Mutating a minibinder against a bacterial aldolase

The target, a bacterial 4-hydroxy-4-methyl-2-oxoglutarate aldolase: MKTADLIDNHAEKLSLIHLPLRQFGTKTHFAGPVQTVKCFEDNTIVRAQLETPGEGRILVVDGGGSTRIALLGDMLAQLAIDNGWAGIVLNAAIRDSVEIADMDTLVFALATSPVKSAKEGWGKTECPIHIGGVEIIPGDWLYGDADGVLHSKVKLT

The starting design, an 82-residue minibinder: ESLEAIVRRYIKRFYPDLSDEEFEEIAEKVVEELKEHPGKTSPEEAYKKLSELFYSVLDYVNPDTIILMYDFLVDEIERRQQ

Predicted structure:
Amino acid sequence: MKTADLIDNHAEKLSLIHLPLRQFGTKTHFAGPVQTVKCFEDNTIVRAQLETPGEGRILVVDGGGSTRIALLGDMLAQLAIDNGWAGIVLNAAIRDSVEIADMDTLVFALATSPVKSAKEGWGKTECPIHIGGVEIIPGDWLYGDADGVLHSKVKLT
Amino acid sequence: ESLEAIVRRYIKRFYPDLSDEEFEEIAEKVVEELKEHPGKTSPEEAYKKLSELFYSVLDYVNPDTIILMYDFLVDEIERRQQ
């Protein structure tokens, strides 16, 4: 169901993530429960989460809005596909955007950067995050398409 | 490790490109704020207080960067008090 239709029908249960997200990948929409990561210019925990079974979840990464370095490239995007993640939303940058654009996934990110991140173990998972004016907790739901990404504390089907 | 040392380390990590003058001014203000209000605060309150401090020194402030830095700072302080 389109995000426009969801918010028309469920406005009081939905919040728009107010970020200028760019869309990558061949999938046009996703819906799913959330797993969270917070980190700053270090993708260790992003990789660790994507290595686990996604089970149709969306990984939401609060990278603090940094666009200096990329938290995700095509290898991690493929890892997400291989492990059954429904998609990824990053308050951060990605690299390998041309490759990712042709992959069977949906990635939202602020920007692209060719610079790779540190891998020093900095970050947390399974925690509350606050991005684009919205608090997101593991198990919340996201609905995303070309018009934007909506957050709900409950599944709206 | 002291509160001042923790704050300085986090500011340096989130804002590695600050001049020495900018860094010292922001660090002093953040330390002073955290000493006066040592309890937990909402992300909205943290953003308001810290953004005012950062805007007094910087031309641009990203609210999500400030909120994330604050979240990590509070987590670190709480971990050390356990």

The site is built from target strands bearing Lys38, Asp62, Asn91 and His130, and from loops bearing Phe40, Gly63 to Ser66, Arg68, Glu120 and Trp122. The binder meets it mainly with helices 1 and 4. All structures and binding outcomes here are computed predictions, not measurements. Each step mutates the best design so far, called the incumbent, and is judged against it.

Step 1. The binder receives phenylalanine in place of Tyr10, glutamine in place of Arg13 and proline in place of Asp71. Predicted affinity after these mutations is greatly reduced, and no reliable pose emerges. Originally, Tyr10 and Arg13 rest against target Trp122, and the arginine forms salt bridges with target Asp42 and Glu120. Glutamine lacks that charge, and proline may distort helix 4, but the effects cannot be separated. The starting design stays.

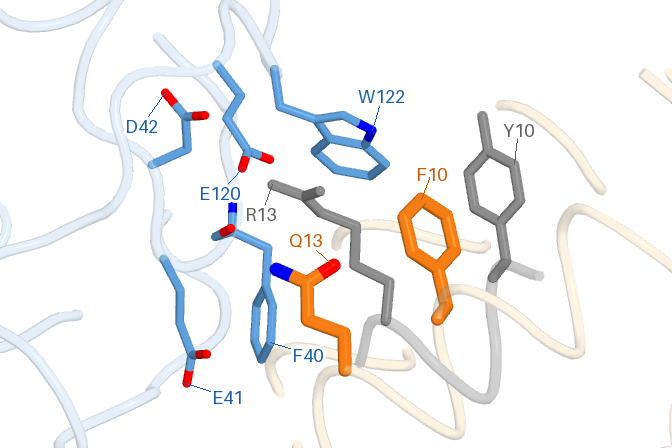
Glutamine in place of Arg13 and phenylalanine in place of Tyr10, laid onto the earlier pose, with old side chains gray, new ones orange and target residues, including Asp42, Glu120 and Trp122, blue. Here and below, any dashes link polar atoms that lie close in one sampled model; the discussion ignores those that don't recur across predictions.

Step 2. Once the sequence has tyrosine in place of both Asp64 and Leu68, and glutamine in place of Asp71, affinity is expected to be much lower. The variant cannot be placed with confidence and is dropped. In the incumbent, Asp64 hydrogen-bonds to target Asn91 and the Gly132 backbone, while Leu68 nestles among target Lys38, Phe40 and Asp62 to Gly64. Either spot may be too cramped for tyrosine.

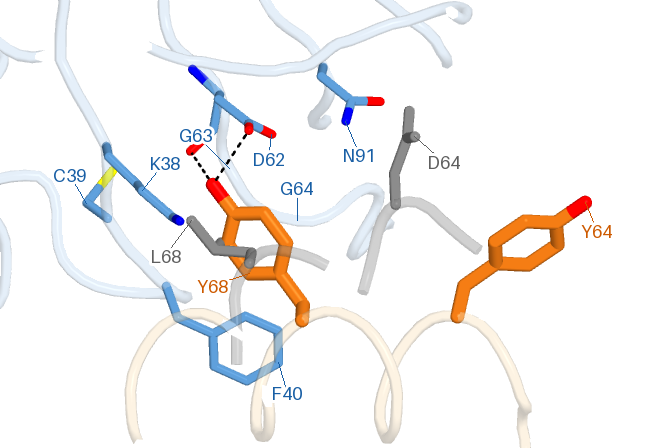
Tyrosine in place of Leu68 and Asp64, near target Lys38, Phe40, Asp62 and Asn91.

Step 3. Owing to methionine in place of Thr65, the modelled complex strengthens. This helix 4 residue keeps its contact with target Phe40 and its backbone hydrogen bond to target Gly64. It trades threonine's side-chain hydrogen bond for packing against target Gly64 and Ser66, suggesting that a long, flexible, nonpolar chain covers this loop better. Elsewhere, binder Phe14 gains a backbone hydrogen bond to target Arg68, and binder Asp75 loses its salt bridge with target Lys38. The variant becomes the incumbent.

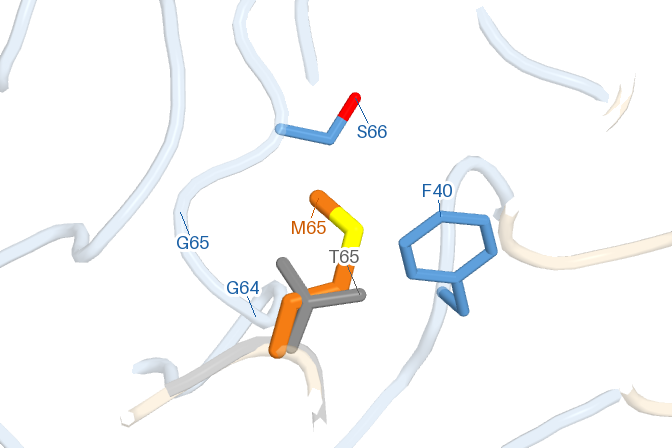
Methionine in place of Thr65, beside target Phe40, Gly64 and Ser66.

Step 4. The variant with arginine in place of Asp71 is predicted to be far less able to bind. The incumbent's aspartate, on helix 4, pairs with target Lys38, whereas arginine pairs with target Glu135. Binder Asp17 and Asp75 gain salt bridges, but the hydrogen bond from binder Phe14 to target Arg68 disappears. A positive charge so near target Lys38 is a plausible cost. Asp71 is retained.

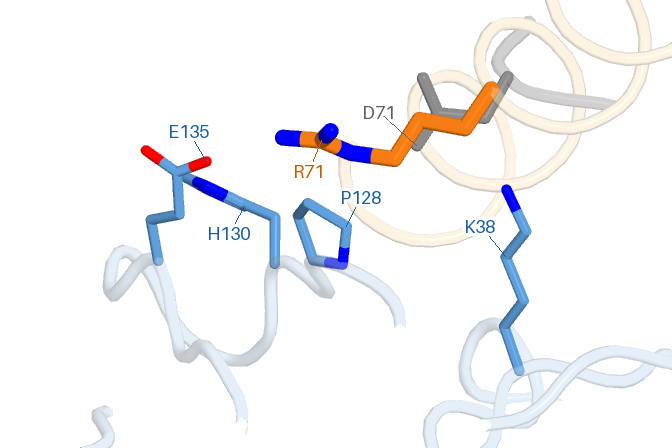
Arginine in place of Asp71, with target Lys38, His130 and Glu135.

Step 5. With tryptophan in place of both Arg13 and Phe14, and lysine in place of Leu68, computed affinity decreases relative to the incumbent. The binder docks differently. Its Trp13 takes over the target patch around Phe40 and Asp62 that the leucine occupied, and its Lys68 pairs with target Glu41. Neither new tryptophan keeps the old contact with target Trp122. The rearrangement prevents blaming one mutation, and none is kept.

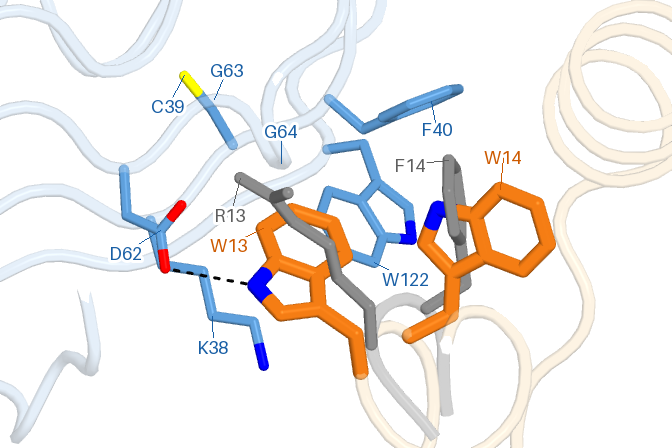
Tryptophan in place of Arg13 and Phe14, with the old binder laid onto the new pose, near target Phe40, Asp62 and Trp122.

Step 6. The binding prediction for arginine in place of Glu25, isoleucine in place of Ser51 and threonine in place of Leu68 is a loss. Binder positions 25 and 51 make no lasting contact with the target. Thr68 hydrogen-bonds to target Asp62 and touches Gly64, but no longer reaches target Lys38, Phe40 or Gly63. The polar bond probably fails to repay the lost packing. The incumbent stands.

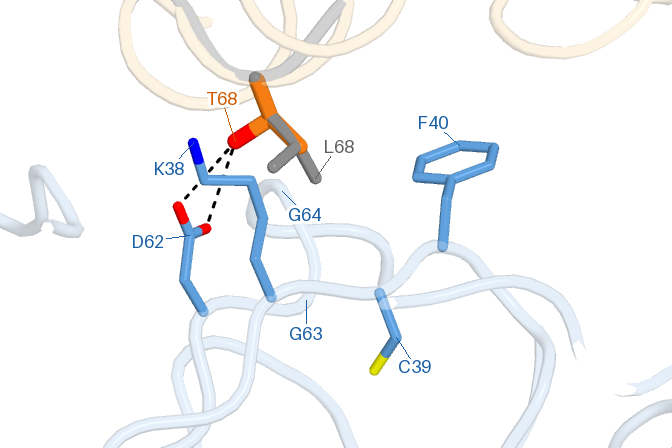
Threonine in place of Leu68, among target Lys38, Phe40, Asp62 and Gly64.

Step 7. Predicted affinity with leucine in place of Phe72 is essentially unchanged. The helix 4 ring lies against target Lys38, Cys39, Trp122 and Gly123, while leucine meets only Lys38. The ring's wider reach therefore seems to add little. With no clear gain, the incumbent is kept.

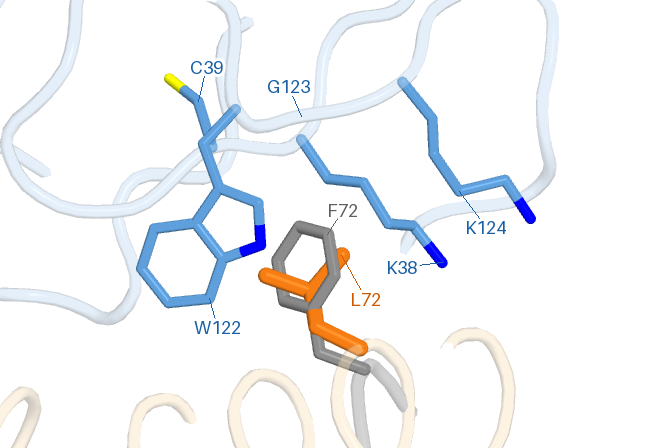
Leucine in place of Phe72, near target Lys38, Cys39 and Trp122.

Step 8. Once asparagine is in place of Met65, affinity is expected to be far lower. The backbone hydrogen bond to target Gly64 survives, but the packing against target Phe40, Gly64 and Ser66 goes, as does binder Phe14's bond to target Arg68. A short polar amide apparently cannot cover this surface. Met65 remains.

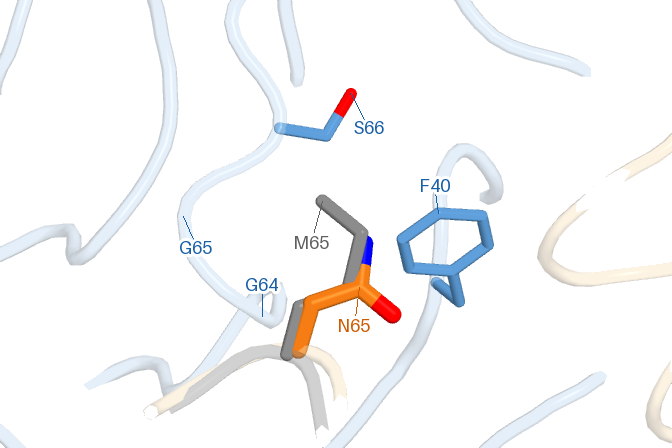
Asparagine in place of Met65, beside target Phe40, Gly64 and Ser66.

Step 9. Owing to tryptophan in place of Met65, the modelled complex weakens sharply. No dependable pose is available to inspect. Methionine can bend along target Phe40 and the glycine-rich loop, where a rigid double ring may not fit, so nonpolar character alone seems insufficient. The mutation is discarded.

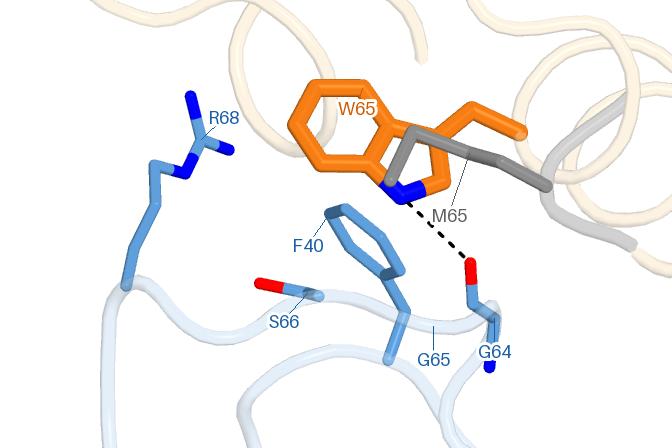
Tryptophan in place of Met65, with target Phe40, Gly64, Ser66 and Arg68.

Step 10. Glutamine in place of Tyr10 is predicted to leave the design less able to bind. The glutamine still touches target Trp122, but its helix 1 neighbor Phe14 no longer does. Binder position 10 may help organize a nonpolar cluster around that tryptophan, a role for which an amide is poorly suited. The incumbent holds.

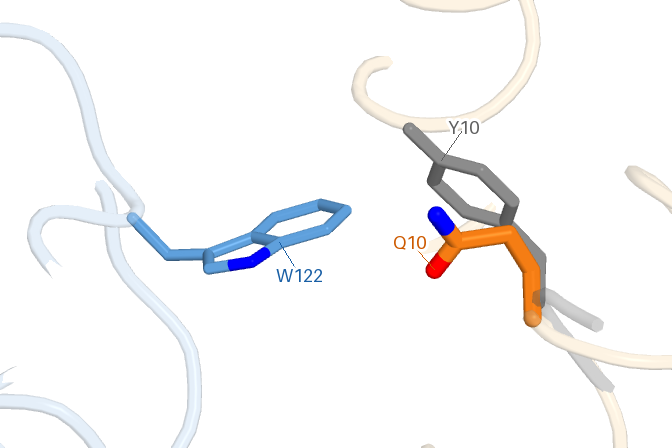
Glutamine in place of Tyr10, next to target Trp122.

Step 11. With lysine in place of Arg13, leucine in place of Phe14 and isoleucine in place of Phe72, computed affinity decreases steeply from the incumbent's. No trustworthy complex is obtained. Each mutation preserves charge or nonpolar character, yet all three original residues touch target Trp122, and Phe14 also lies against target Phe40. Reshaping them together may undo that shared packing. None is carried forward.

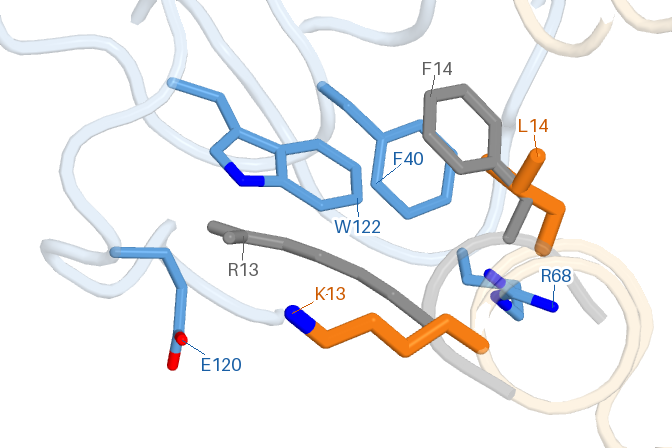
Lysine in place of Arg13 and leucine in place of Phe14, near target Phe40, Arg68, Glu120 and Trp122.

Step 12. The binding prediction for isoleucine in place of both Tyr10 and Leu53, with leucine in place of Phe72, is a gain. Ile10 maintains contact with target Trp122, Leu72 now reaches target Trp122 as well as Lys38, and Ile53 stays off the interface. Binder Asp71 adds packing against target Lys38, and binder Asp75 regains its salt bridge there. Aliphatic side chains evidently can serve around the tryptophan, although Leu72 alone is neutral in step 7 and the credit belongs to the combination. All three enter the incumbent.

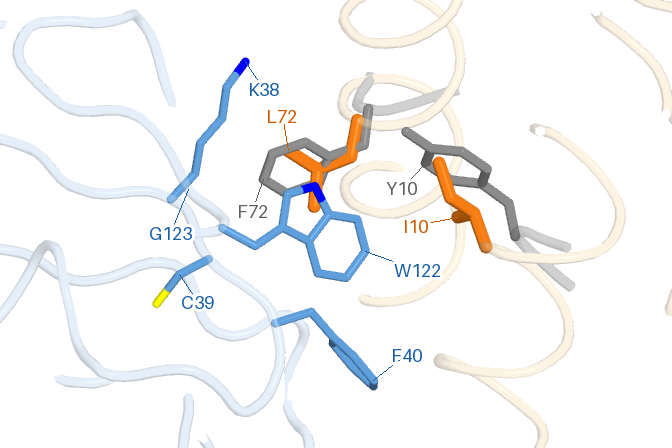
Leucine in place of Phe72 and isoleucine in place of Tyr10, with target Lys38, Phe40 and Trp122.

Step 13. Predicted affinity with phenylalanine in place of Leu68 is greatly reduced. The ring extends to target Cys39 and Trp122, but binder Ile10 loses that tryptophan and binder Arg13 loses its salt bridge with target Glu120. The extra bulk appears to crowd helix 1 away from its partners. Leu68 is retained.

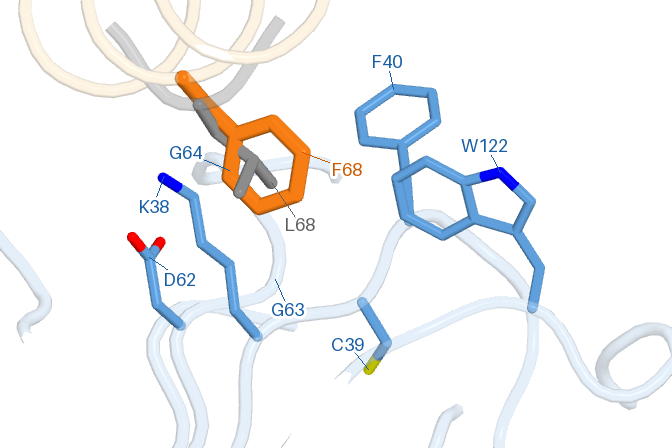
Phenylalanine in place of Leu68, among target Lys38, Phe40, Asp62 and Trp122.

Step 14. Once isoleucine is in place of Ser51, affinity is expected to be about the same. Neither side chain at this helix 3 position engages the target consistently, though binder Tyr47 replaces Pro43 against target His130. The result hints that Ile51 is not behind the loss in step 6. The incumbent is unchanged.

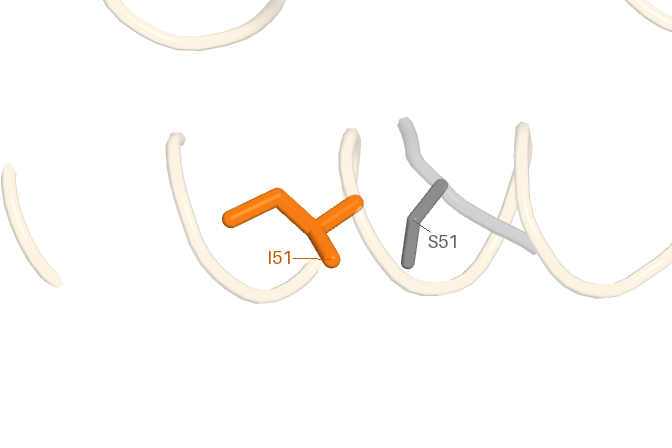
Isoleucine in place of Ser51, with no target residue near enough to draw.

Step 15. Owing to tryptophan in place of Pro16, the modelled complex weakens. This loop residue still leans on target Arg68 and adds a hydrogen bond to target Glu41. However, binder Met65 loses its packing against target Gly64, and binder Asp75 its bridge to target Lys38. A bulky residue replacing rigid proline may shift how the binder sits. Pro16 stays.

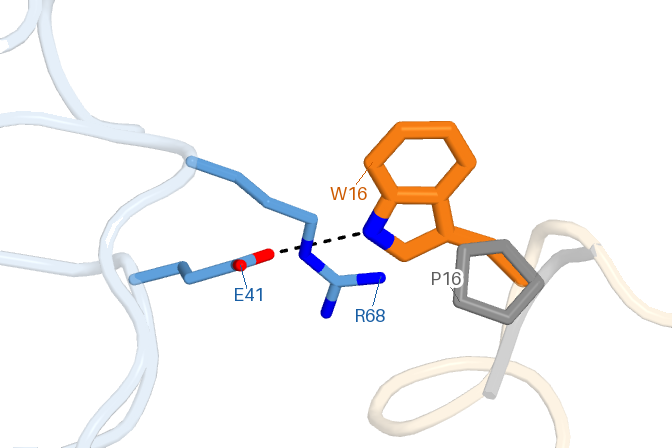
Tryptophan in place of Pro16, beside target Glu41 and Arg68.

Step 16. The variant with glutamine in place of Glu22, asparagine in place of His37 and histidine in place of Phe54 is predicted to be less able to bind. None of these positions holds a steady contact with the target before or after. Binder Pro16 parts from target Arg68, but the contacts give no clear explanation. The variant is set aside.

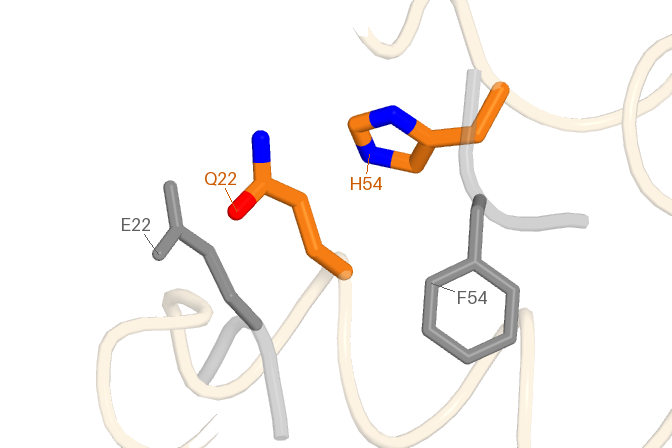
Glutamine in place of Glu22 and histidine in place of Phe54, with no target residue in drawing range.

Step 17. With alanine in place of Pro43, arginine in place of Lys49 and glutamate in place of Tyr60, computed affinity increases over the incumbent's. Ala43, on helix 3, touches target His130 as proline does, and the other two have no regular target partner. Binder Lys40 is no longer close to target Lys124, perhaps easing repulsion, although binder Asp75 loses its salt bridge to that same lysine. The contacts do not settle the cause. All three mutations are kept.

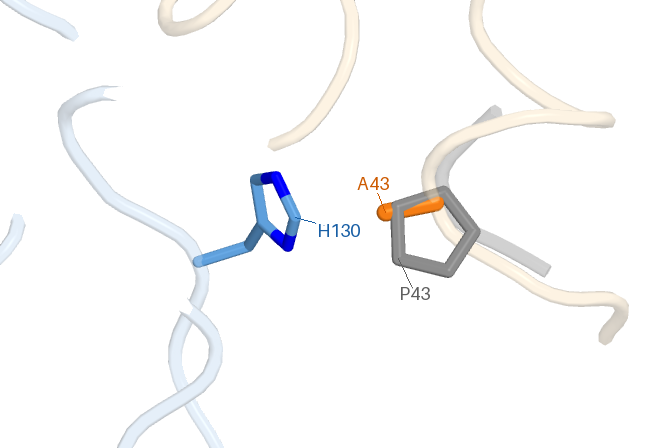
Alanine in place of Pro43, next to target His130.

Step 18. The binding prediction for tyrosine in place of Phe14, aspartate in place of Pro16 and alanine in place of Leu68 is a large loss. The bound arrangement is uncertain. Alanine probably leaves the space by target Phe40 and Asp62 underfilled, while the other mutations may disturb packing at target Trp122 and Arg68. The incumbent stands.

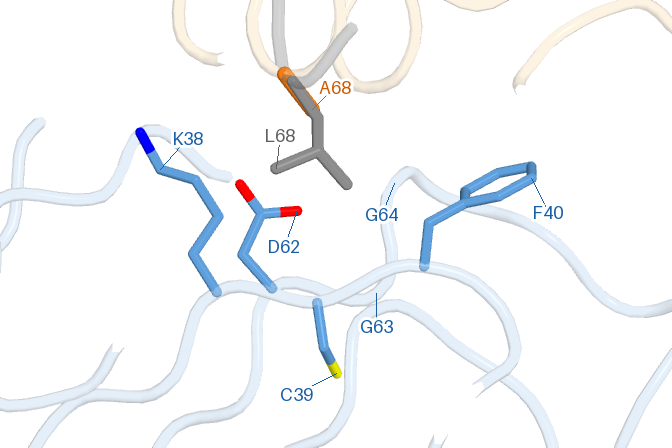
Alanine in place of Leu68, among target Lys38, Phe40, Asp62 and Gly64.

The best design overall comes from step 17 and is predicted to bind far better than the start, with a confidently modelled interface. It carries Ile10, Ala43, Arg49, Ile53, Glu60, Met65 and Leu72.

Its sequence: ESLEAIVRRIIKRFYPDLSDEEFEEIAEKVVEELKEHPGKTSAEEAYKRLSEIFYSVLDEVNPDMIILMYDLLVDEIERRQQ

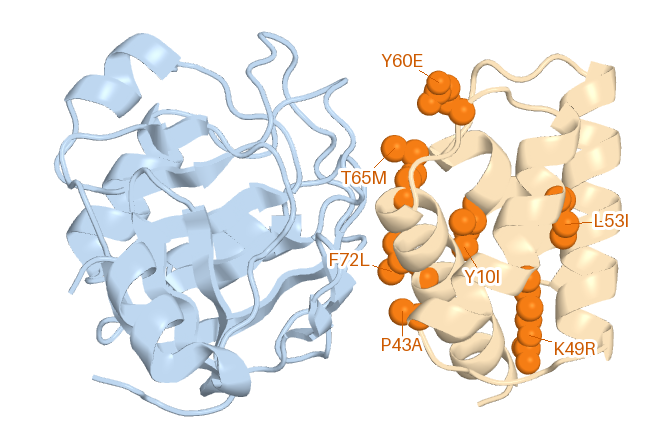
The whole final complex, with the target pale blue, the binder pale orange and the side chains that differ from the start as orange spheres.

The predictions favor a binder whose helix 4 lays closely fitted nonpolar side chains against target Phe40 and the glycine-rich loop. At binder position 65, methionine does better than threonine, and far better than asparagine or tryptophan. At position 68 they favor leucine: every variant replacing it fares worse, though only phenylalanine is tested alone. Around target Trp122, they favor tyrosine or isoleucine at binder position 10 and phenylalanine or leucine at 72, with Arg13 and Phe14 retained, although those two are only ever changed alongside other residues.

At the rim, the favored design sets binder Asp71 and Asp75 against target Lys38, binder Arg13 against target Glu120, binder Asp64 against target Asn91 and binder Pro16 against target Arg68. Binder Ala43 and Ile67 cover target His130. The predictions argue against a positive charge at binder position 71, glutamine at 10, tryptophan at 16, and either bulky rings or short polar side chains at 65 and 68.